The CDGSH-type zinc-finger domain of an Actinomycetes protein posed a mixed chemical problem: a site made largely of loops, where acidic and basic side chains lay among exposed backbone groups and a few hydrophobic residues. The binder was an antibody Fv.

Target sequence: MTSIITPYEDGPLIVRGDFELRTPEGEPIDAARDTIALCRCGRSADKPFCDGTHKTFRFKAGTGRDHPPARPGDPQDA

Starting design: VH: QVQLVQSGAEVKKPGASVKVSCKAFGYTTTYIRTHWVRQAPGQGLEWVGWIRLYNGETNYAQKFQGRVTMTRDTSISTAYMELSRLRSDDTAVYYCARRDNGPELTLIWGQGTMVTVSS VL: DIQMTQSPSSVSASVGDRVTIACRASESIDSYLNWYQQRPGKAPQLLIYAADDLQSGVPSRFSGSGSGTDFTLTINSLQPEDFATYYCQQWNSDSWTFGGGTKLEIK

Structure prediction before any mutation:
Amino acid sequence: MTSIITPYEDGPLIVRGDFELRTPEGEPIDAARDTIALCRCGRSADKPFCDGTHKTFRFKAGTGRDHPPARPGDPQDA
Amino acid sequence: QVQLVQSGAEVKKPGASVKVSCKAFGYTTTYIRTHWVRQAPGQGLEWVGWIRLYNGETNYAQKFQGRVTMTRDTSISTAYMELSRLRSDDTAVYYCARRDNGPELTLIWGQGTMVTVSS
Amino acid sequence: DIQMTQSPSSVSASVGDRVTIACRASESIDSYLNWYQQRPGKAPQLLIYAADDLQSGVPSRFSGSGSGTDFTLTINSLQPEDFATYYCQQWNSDSWTFGGGTKLEIK
């Protein structure tokens, strides 16, 4: 069983599948379900879980598609 | 599914205290705050405060400071709200509410607990 | 404390009408504004979150707008099930404050 982490545009990290959530000291954090939203914006009142605060101040963050692919003919093979 | 199940209706005399419980079933993380909101008959919604079950941290509306105490029992995923020195204008339905930790960020409400304060 | 002023306190309308409900905060709350629908005898239900984001399952005839201090809930083409009481609510200050409510009645 794999774990999938999807960065939502301007929003949380969505974690799906089989995972454990722990403090830096290794203590379990009860996620209680197999699909959760983790705070990325840093302002949730219920960290580590998203509470939707990212939308209230129009937080900006990409999905990993923020880096356009190389255009045909661009030098990349040195 | 996440459900919040509250304790049954209470009838109290002025000067007494009432303690309402709110038990979470399903997705039961203690990191997400549980809010309490009341509604007097025919009136609007009034926030009472919140508790974080994980560590017992609370925040009370100023109107209720000194009369409300929120506690919890994490072993049974239950929040409690106790209101002391009751008066007739404390007659209301008391709701608990908390956010789901899933991607839709659903807000879950308990069924409400009617507290009637009368002599 | 942040005060929430909601208007009108009641409105009479017919099925198919468009209704707007206003909510004003006493200080800027950015977009920390929710809208709730409450039917008689039931707990409130979240309709719109963060000023303009519809909750899953809410019909598209509901919309929200605004930021800062002035917010609007709009219901296009009213349906029989939309006759209820509507509340705005701020959550900017780590506390909640509700508006006084707007009762939407069938004409």
């Amino acid at each position: 069983m794999t774990s999938i982490i999807t960065p939502y545009e301007d929003g949380p990290l969505i974690v799906r599948g089989d995972f454990e959530l722990r403090t830096p000291e290794g203590e379990p954090i009860d996620a209680a379900r197999d699909t959760i939203a983790l705070c990325r914006c840093g302002r949730s009142a219920d960290k580590p879980f998203c509470d939707g605060t990212h939308k209230t101040f129009r937080f900006k963050a990409g999905t990993g598609r923020d880096h356009p692919p190389a255009r045909p003919g661009d030098p990349q093979d040195a | 599914q996440v459900q919040l199940v509250q304790s049954g209706a209470e009838v109290k005399k002025p000067g007494a205290s009432v303690k309402v419980s709110c038990k979470a079933f399903g997705y039961t993380t203690t990191y997400i705050r549980t809010h309490w909101v009341r509604q007097a008959p025919g009136q609007g919604l009034e926030w009472v405060g919140w508790i974080r079950l994980y560590n017992g941290e609370t925040n009370y509306a100023q109107k209720f400071q000194g009369r409300v105490t929120m506690t919890r029992d994490t072993s049974i995923s239950t929040a409690y709200m106790e209101l002391s020195r009751l008066r007739s204008d404390d007659t209301a339905v008391y709701y608990c509410a908390r956010r789901d930790n899933g991607p839709e960020l659903t807000l879950i409400w308990g069924q409400g607990t009617m507290v009637t304060v009368s002599s | 404390d942040i005060q929430m002023t909601q208007s009108p306190s009641s409105v009479s309308a017919s099925v198919g009408d468009r209704v707007t409900i206003a909510c004003r905060a006493s200080e800027s709350i950015d977009s920390y504004l929710n809208w709730y629908q409450q039917r008689p005898g039931k707990a409130p239900q979240l309709l719109i979150y963060a000023a303009d984001d519809l909750q899953s399952g809410v019909p598209s005839r509901f919309s929200g707008s605004g930021s800062g201090t002035d917010f609007t809930l709009t219901i296009n083409s009213l349906q029989p099930e939309d006759f209820a009481t509507y509340y705005c609510q701020q959550w900017n200050s780590d506390s909640w404050t509700f508006g006084g409510g707007t009762k939407l009645e069938i004409k």

All structures and binding outcomes were computed rather than measured. Numbering ran sequentially along each chain, and residues without a heavy-chain or light-chain label belong to the target.

The first mutant changed heavy-chain R to Y at position 99 and D to T at 100, and light-chain D to S at both 30 and 52. Heavy-chain R99 had rested against target D51, and heavy-chain D100 had formed a salt bridge with target R33; the light-chain pair made little or no contact. Taken together, the substitutions appeared to disfavor predicted binding strongly. No reliable pose emerged, so loss of the salt bridge was only one possible cause.

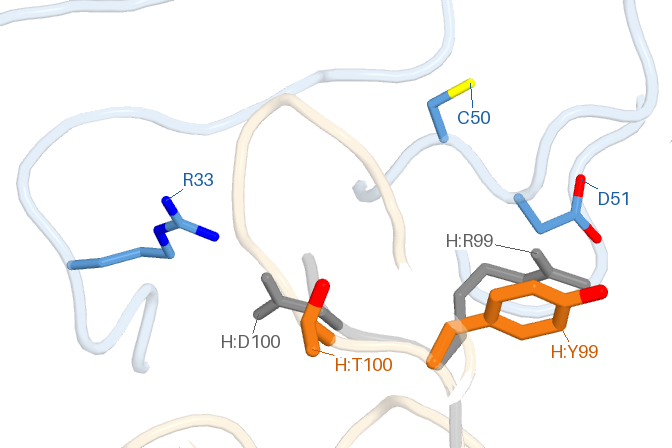
Heavy-chain R to Y at 99 and D to T at 100, overlaid on the earlier pose near target R33, C50 and D51, with old side chains gray, new ones orange and target residues blue. In every panel, a dashed line is a polar contact in that particular model; only those that persist from model to model count as bonds in the text.

The second mutant changed heavy-chain Y to S at position 31, where the ring had contacted target I29, P48 and F49, and repeated D to T at 100. In simulations it was predicted to bind far less favorably than the working design and had no dependable pose. The shared substitution cast suspicion on position 100, although lost aromatic packing may also have mattered.

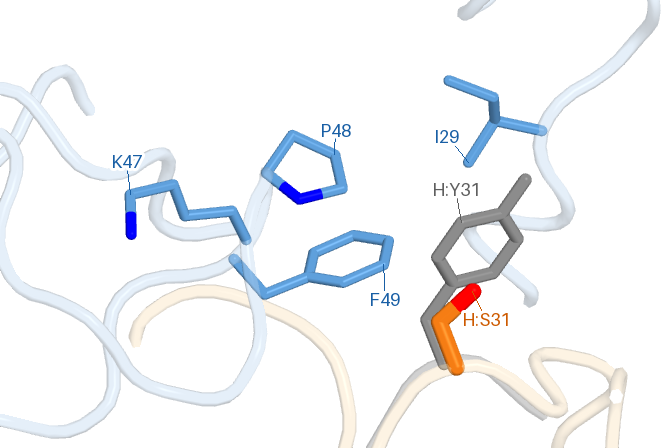
Heavy-chain Y to S at 31, overlaid on the earlier pose near target I29, P48 and F49.

The third mutant changed heavy-chain Y to P at position 27, T to F at 28 and N to Y at 101, and light-chain S to L at 93. Heavy-chain Y27 had lain against target A32 and R33, while heavy-chain N101 touched R33 and F49 and hydrogen-bonded to the A31 and A37 backbones. The other two were peripheral. This mutant was expected to bind more tightly and became the working design. Heavy-chain Y101 kept the A37 bond, bonded to the A32 backbone and spread across A31, R33, I36 and F49, while the proline retained contact with R33. The larger ring plausibly filled this surface better, though its effect was not isolated.

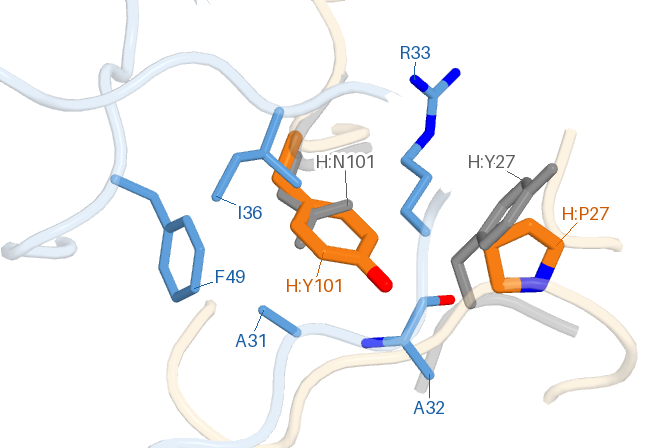
Heavy-chain N to Y at 101 and Y to P at 27, with target A31, A32, R33, I36 and F49.

The fourth mutant changed light-chain Y to A at position 49, a framework site then touching target K55, and D to N at 94, which had no steady contact. The pair appeared to favor modelled binding and was carried forward. Neither new residue engaged the target, but heavy-chain R99 gained a hydrogen bond to the D51 backbone, suggesting an indirect benefit.

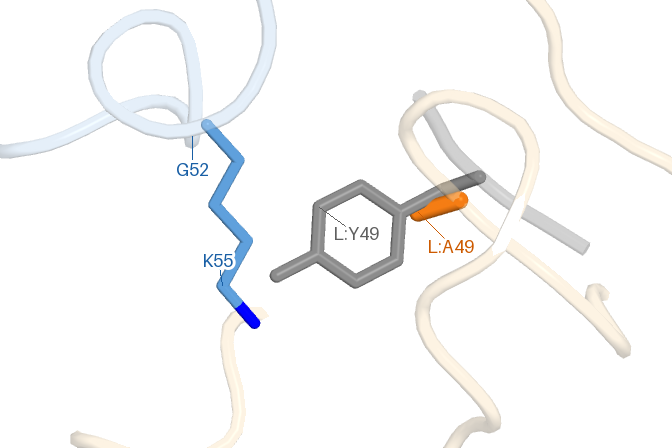
Light-chain Y to A at 49, with target G52 and K55.

The fifth mutant changed heavy-chain T to S at position 29, D to E at 100 and G to Y at 102. The threonine had engaged target D30 and F49, the aspartate had paired with R33, and the glycine had skimmed R33 and T35 through A37. The simulated complex was far less favorable. Serine and glutamate preserved their predecessors' contacts and tyrosine met T35, but heavy-chain Y101 lost its A37 bond and heavy-chain P103 left I14. Added bulk may have displaced this loop, CDR-H3.

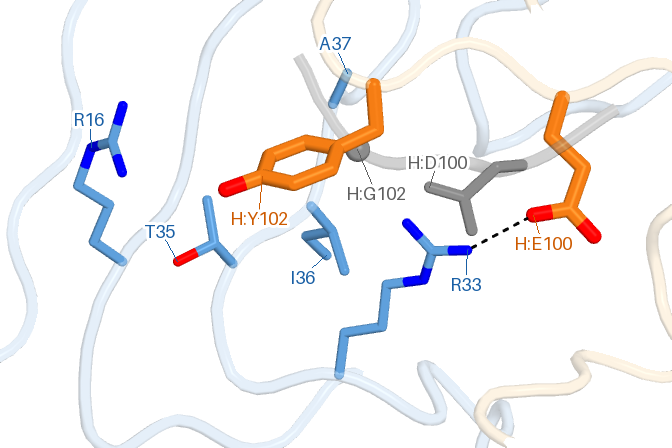
Heavy-chain G to Y at 102 and D to E at 100, with target R33, T35, I36 and A37.

The sixth mutant changed heavy-chain I to P at position 32, R to F at 99 and G to E at 102, and light-chain W to Q at 91. The isoleucine had contacted target D46 and F49, the arginine D51, and the tryptophan T53 and T56, while the glycine lay beside T35. Much weaker binding was expected. With no credible pose, the cause could not be assigned.

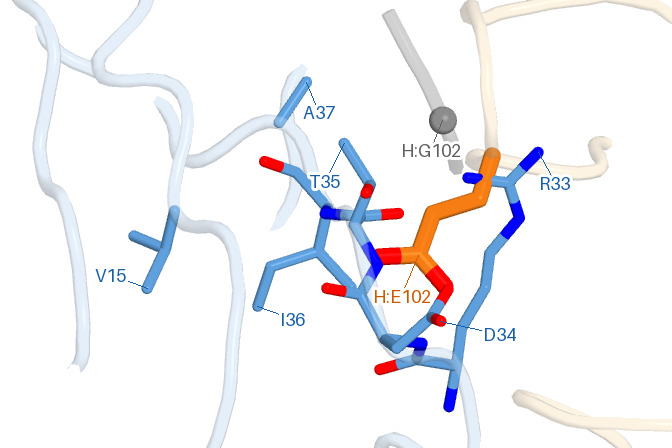
Heavy-chain G to E at 102, overlaid on the earlier pose near target R33, D34, T35 and A37.

The seventh mutant repeated heavy-chain D to E at position 100 and G to Y at 102, beside target R33 and T35, leaving position 29 alone. On its own, this pair strongly disfavored predicted binding. The salt bridge survived and the new tyrosine reached I14 and T35, but heavy-chain Y101 shifted from A31, R33 and I36 toward P12 and C50. This again suggested a crowded loop.

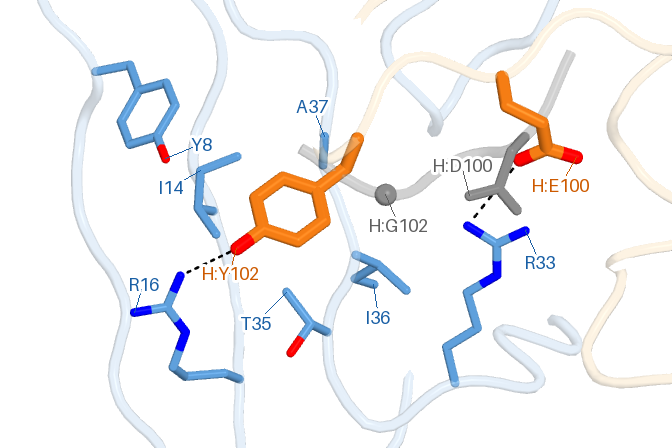
Heavy-chain G to Y at 102 and D to E at 100, with target I14, R33, T35 and I36.

The eighth mutant changed heavy-chain F to V at position 28 and T to G at 30, and light-chain Y to G at 32. The phenylalanine had grazed target D30 and A32, the threonine had hydrogen-bonded to D30, and the tyrosine had covered T53 and T56. In simulations this mutant was predicted to bind more favorably, and it became the working design. The smaller residues made little contact, but heavy-chain P27 and Y101 gained hydrogen bonds to target R33, and heavy-chain R33 gained a salt bridge to target D51. Trimming the edges may have let the central residues settle.

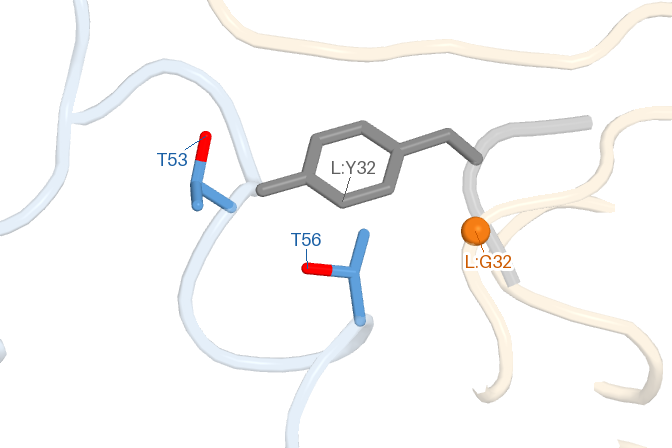
Light-chain Y to G at 32, with target T53 and T56.

The ninth mutant changed heavy-chain G to I at position 102 and light-chain D to G at 30. The former site had brushed target R33, T35 and A37, and the latter T56. It was expected to bind more weakly. Both new residues made only glancing contact, while heavy-chain P103 moved from T35 to Y8 and heavy-chain L105 lost C50. Like the tyrosine and glutamate results, this was consistent with little room at position 102.

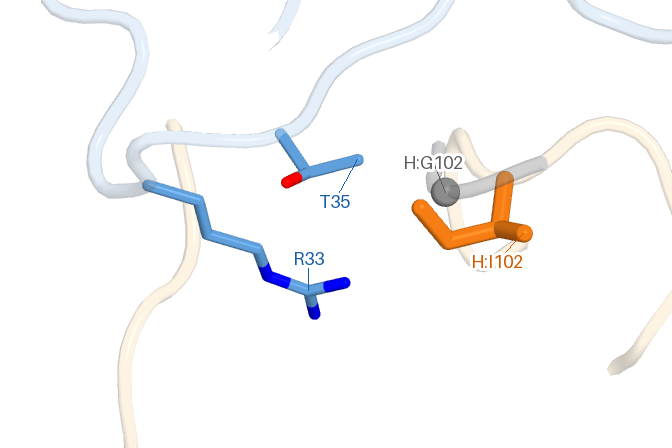
Heavy-chain G to I at 102, with target R33 and T35.

The tenth mutant changed heavy-chain T to L at position 29 and R to H at 52. The threonine had bonded to the target D30 backbone and touched F49; the arginine had bonded to the A45 backbone and paired with D46. Jointly, these substitutions appeared to disfavor computed binding strongly. Leucine contacted A31, A32 and F49 without the hydrogen bond, histidine made no steady contact, and heavy-chain R33 lost its D51 bridge. Added packing apparently could not replace the polar interactions.

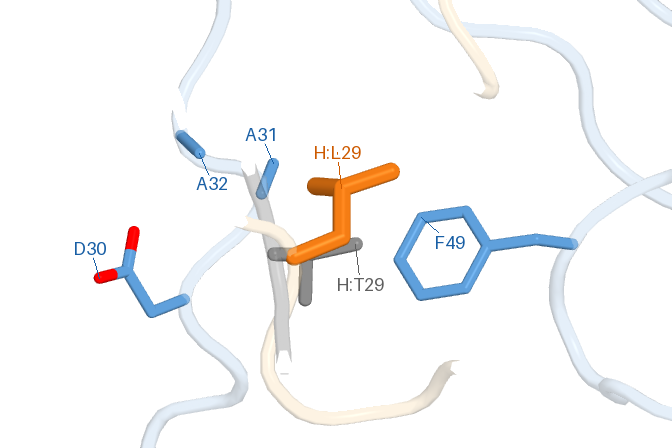
Heavy-chain T to L at 29, with target D30, A31, A32 and F49.

The eleventh mutant changed heavy-chain R to K at position 52, the partner of target A45 and D46, and light-chain S to I at 31, which had shared a backbone hydrogen bond with T56. Its modelled binding was far less favorable. Lysine kept the A45 bond but not the D46 bridge, and isoleucine touched K55, T56 and R58 without the backbone bond. Positive charge alone may not replace arginine's reach and branched geometry, although either substitution could have been responsible.

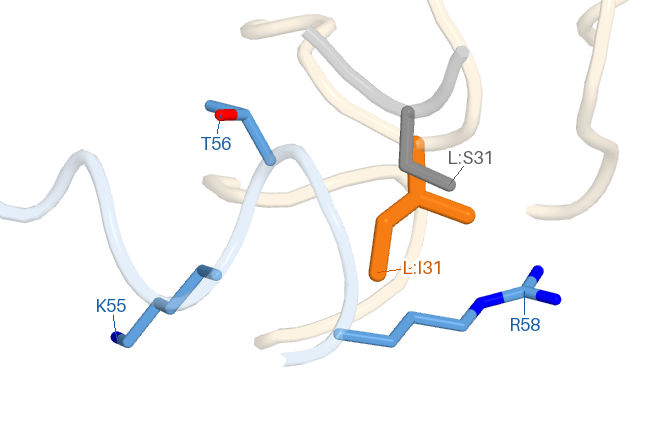
Light-chain S to I at 31, with target K55, T56 and R58.

The twelfth mutant changed heavy-chain P to N at position 27, T to P at 29, Y to G at 31 and R to Y at 52. Between them, the old residues had held target I29, D30, R33, A45, D46 and F49. It was expected to bind much more weakly. No reliable pose was found, perhaps because several anchors went at once.

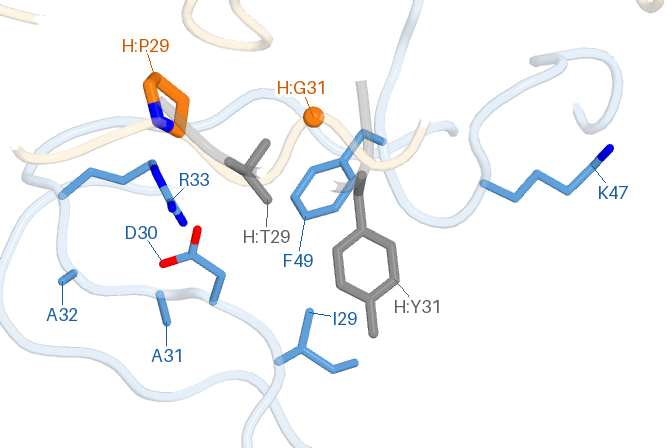
Heavy-chain T to P at 29 and Y to G at 31, overlaid on the earlier pose near target I29, D30 and F49.

The thirteenth mutant changed heavy-chain P to I at position 27 and I to H at 32, and light-chain S to D at 31 and G to S at 32. The heavy-chain pair had contacted target R33, D46 and F49, and the light-chain pair T56. As a set, they strongly disfavored predicted binding. Isoleucine met A32, histidine bonded to D46, aspartate paired with R58 and serine touched T56. However, heavy-chain R33 lost its backbone bond to D46 and its D51 bridge, which probably outweighed those gains.

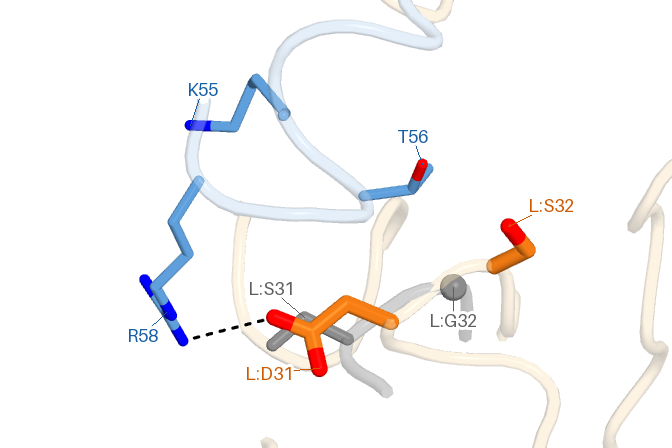
Light-chain S to D at 31 and G to S at 32, with target K55, T56 and R58.

The fourteenth mutant changed light-chain A to V at position 50 and D to E at 53. Both had touched target K55, the aspartate also forming a salt bridge. In simulations its computed binding was about as favorable as that of the working design, which was retained. The K55 contacts persisted and light-chain N92 gained a bond to T56, suggesting that this edge tolerated conservative substitutions.

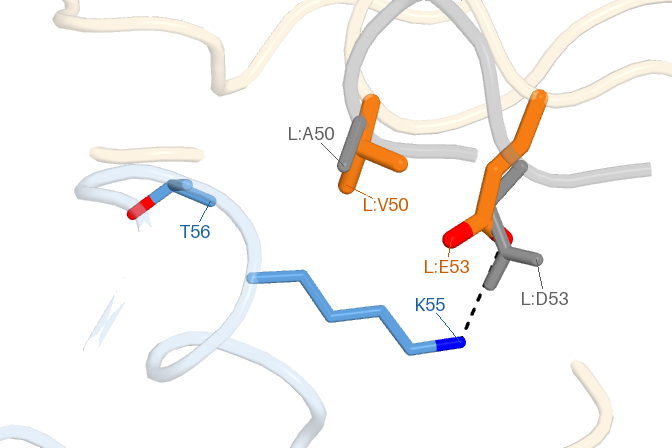
Light-chain A to V at 50 and D to E at 53, with target K55 and T56.

The fifteenth mutant changed heavy-chain V to T at position 28 and T to S at 29, and light-chain G to Y at 32 and A to Y at 49. Only heavy-chain T29 had made firm contacts, with target D30 and F49. Far weaker binding was expected. Serine kept those contacts, light-chain Y32 covered T53 and T56, and heavy-chain R99 exchanged its D51 bond for interactions with D46 and C50. Heavy-chain P27 lost its bond to target R33, and heavy-chain R33 its D51 bridge. The restored tyrosines may have undone the earlier settling.

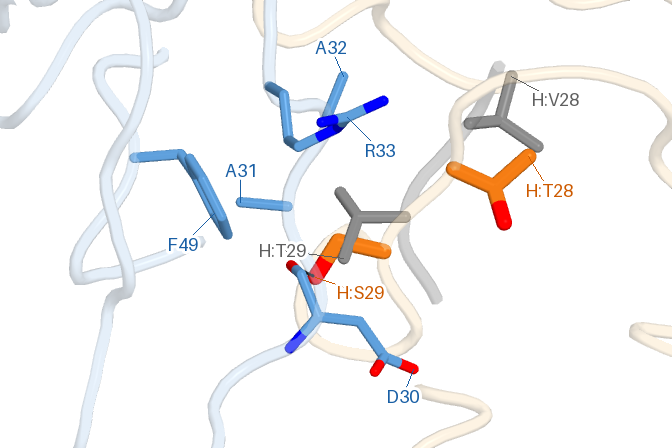
Heavy-chain T to S at 29 and V to T at 28, with target D30, A31 and F49.

The best design was the eighth mutant, which also carried the substitutions of the third and fourth, with valine superseding phenylalanine at heavy-chain position 28. It was predicted to bind far better than the start, with moderate confidence in the interface.

Final design: VH: QVQLVQSGAEVKKPGASVKVSCKAFGPVTGYIRTHWVRQAPGQGLEWVGWIRLYNGETNYAQKFQGRVTMTRDTSISTAYMELSRLRSDDTAVYYCARRDYGPELTLIWGQGTMVTVSS VL: DIQMTQSPSSVSASVGDRVTIACRASESIDSGLNWYQQRPGKAPQLLIAAADDLQSGVPSRFSGSGSGTDFTLTINSLQPEDFATYYCQQWNLNSWTFGGGTKLEIK

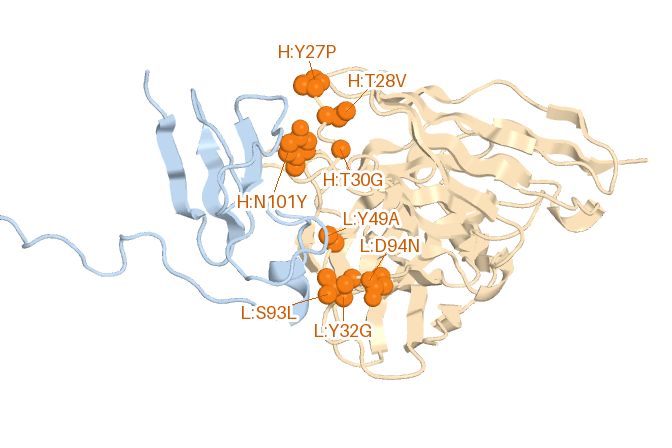
The final complex, with the target pale blue, the binder pale orange and side chains that differ from the start as orange spheres.

The predictions favored arginines at heavy-chain 33, 52 and 99 facing target D46 and D51, aspartate at heavy-chain 100 facing target R33, and an acid at light-chain 53 facing K55. Around target F49, they favored heavy-chain T29, Y31, I32 and Y101, combining hydrophobic packing with hydrogen bonds to the target backbone, while light-chain S31 and W91 held target T56. Small residues were preferred at heavy-chain 30 and 102 and light-chain 32 and 49. The models argued against enlarging heavy-chain G102, replacing heavy-chain D100 or R52 even conservatively, or adding peripheral contacts at the cost of central salt bridges. Because every mutant combined substitutions, these preferences for individual positions remained inferences.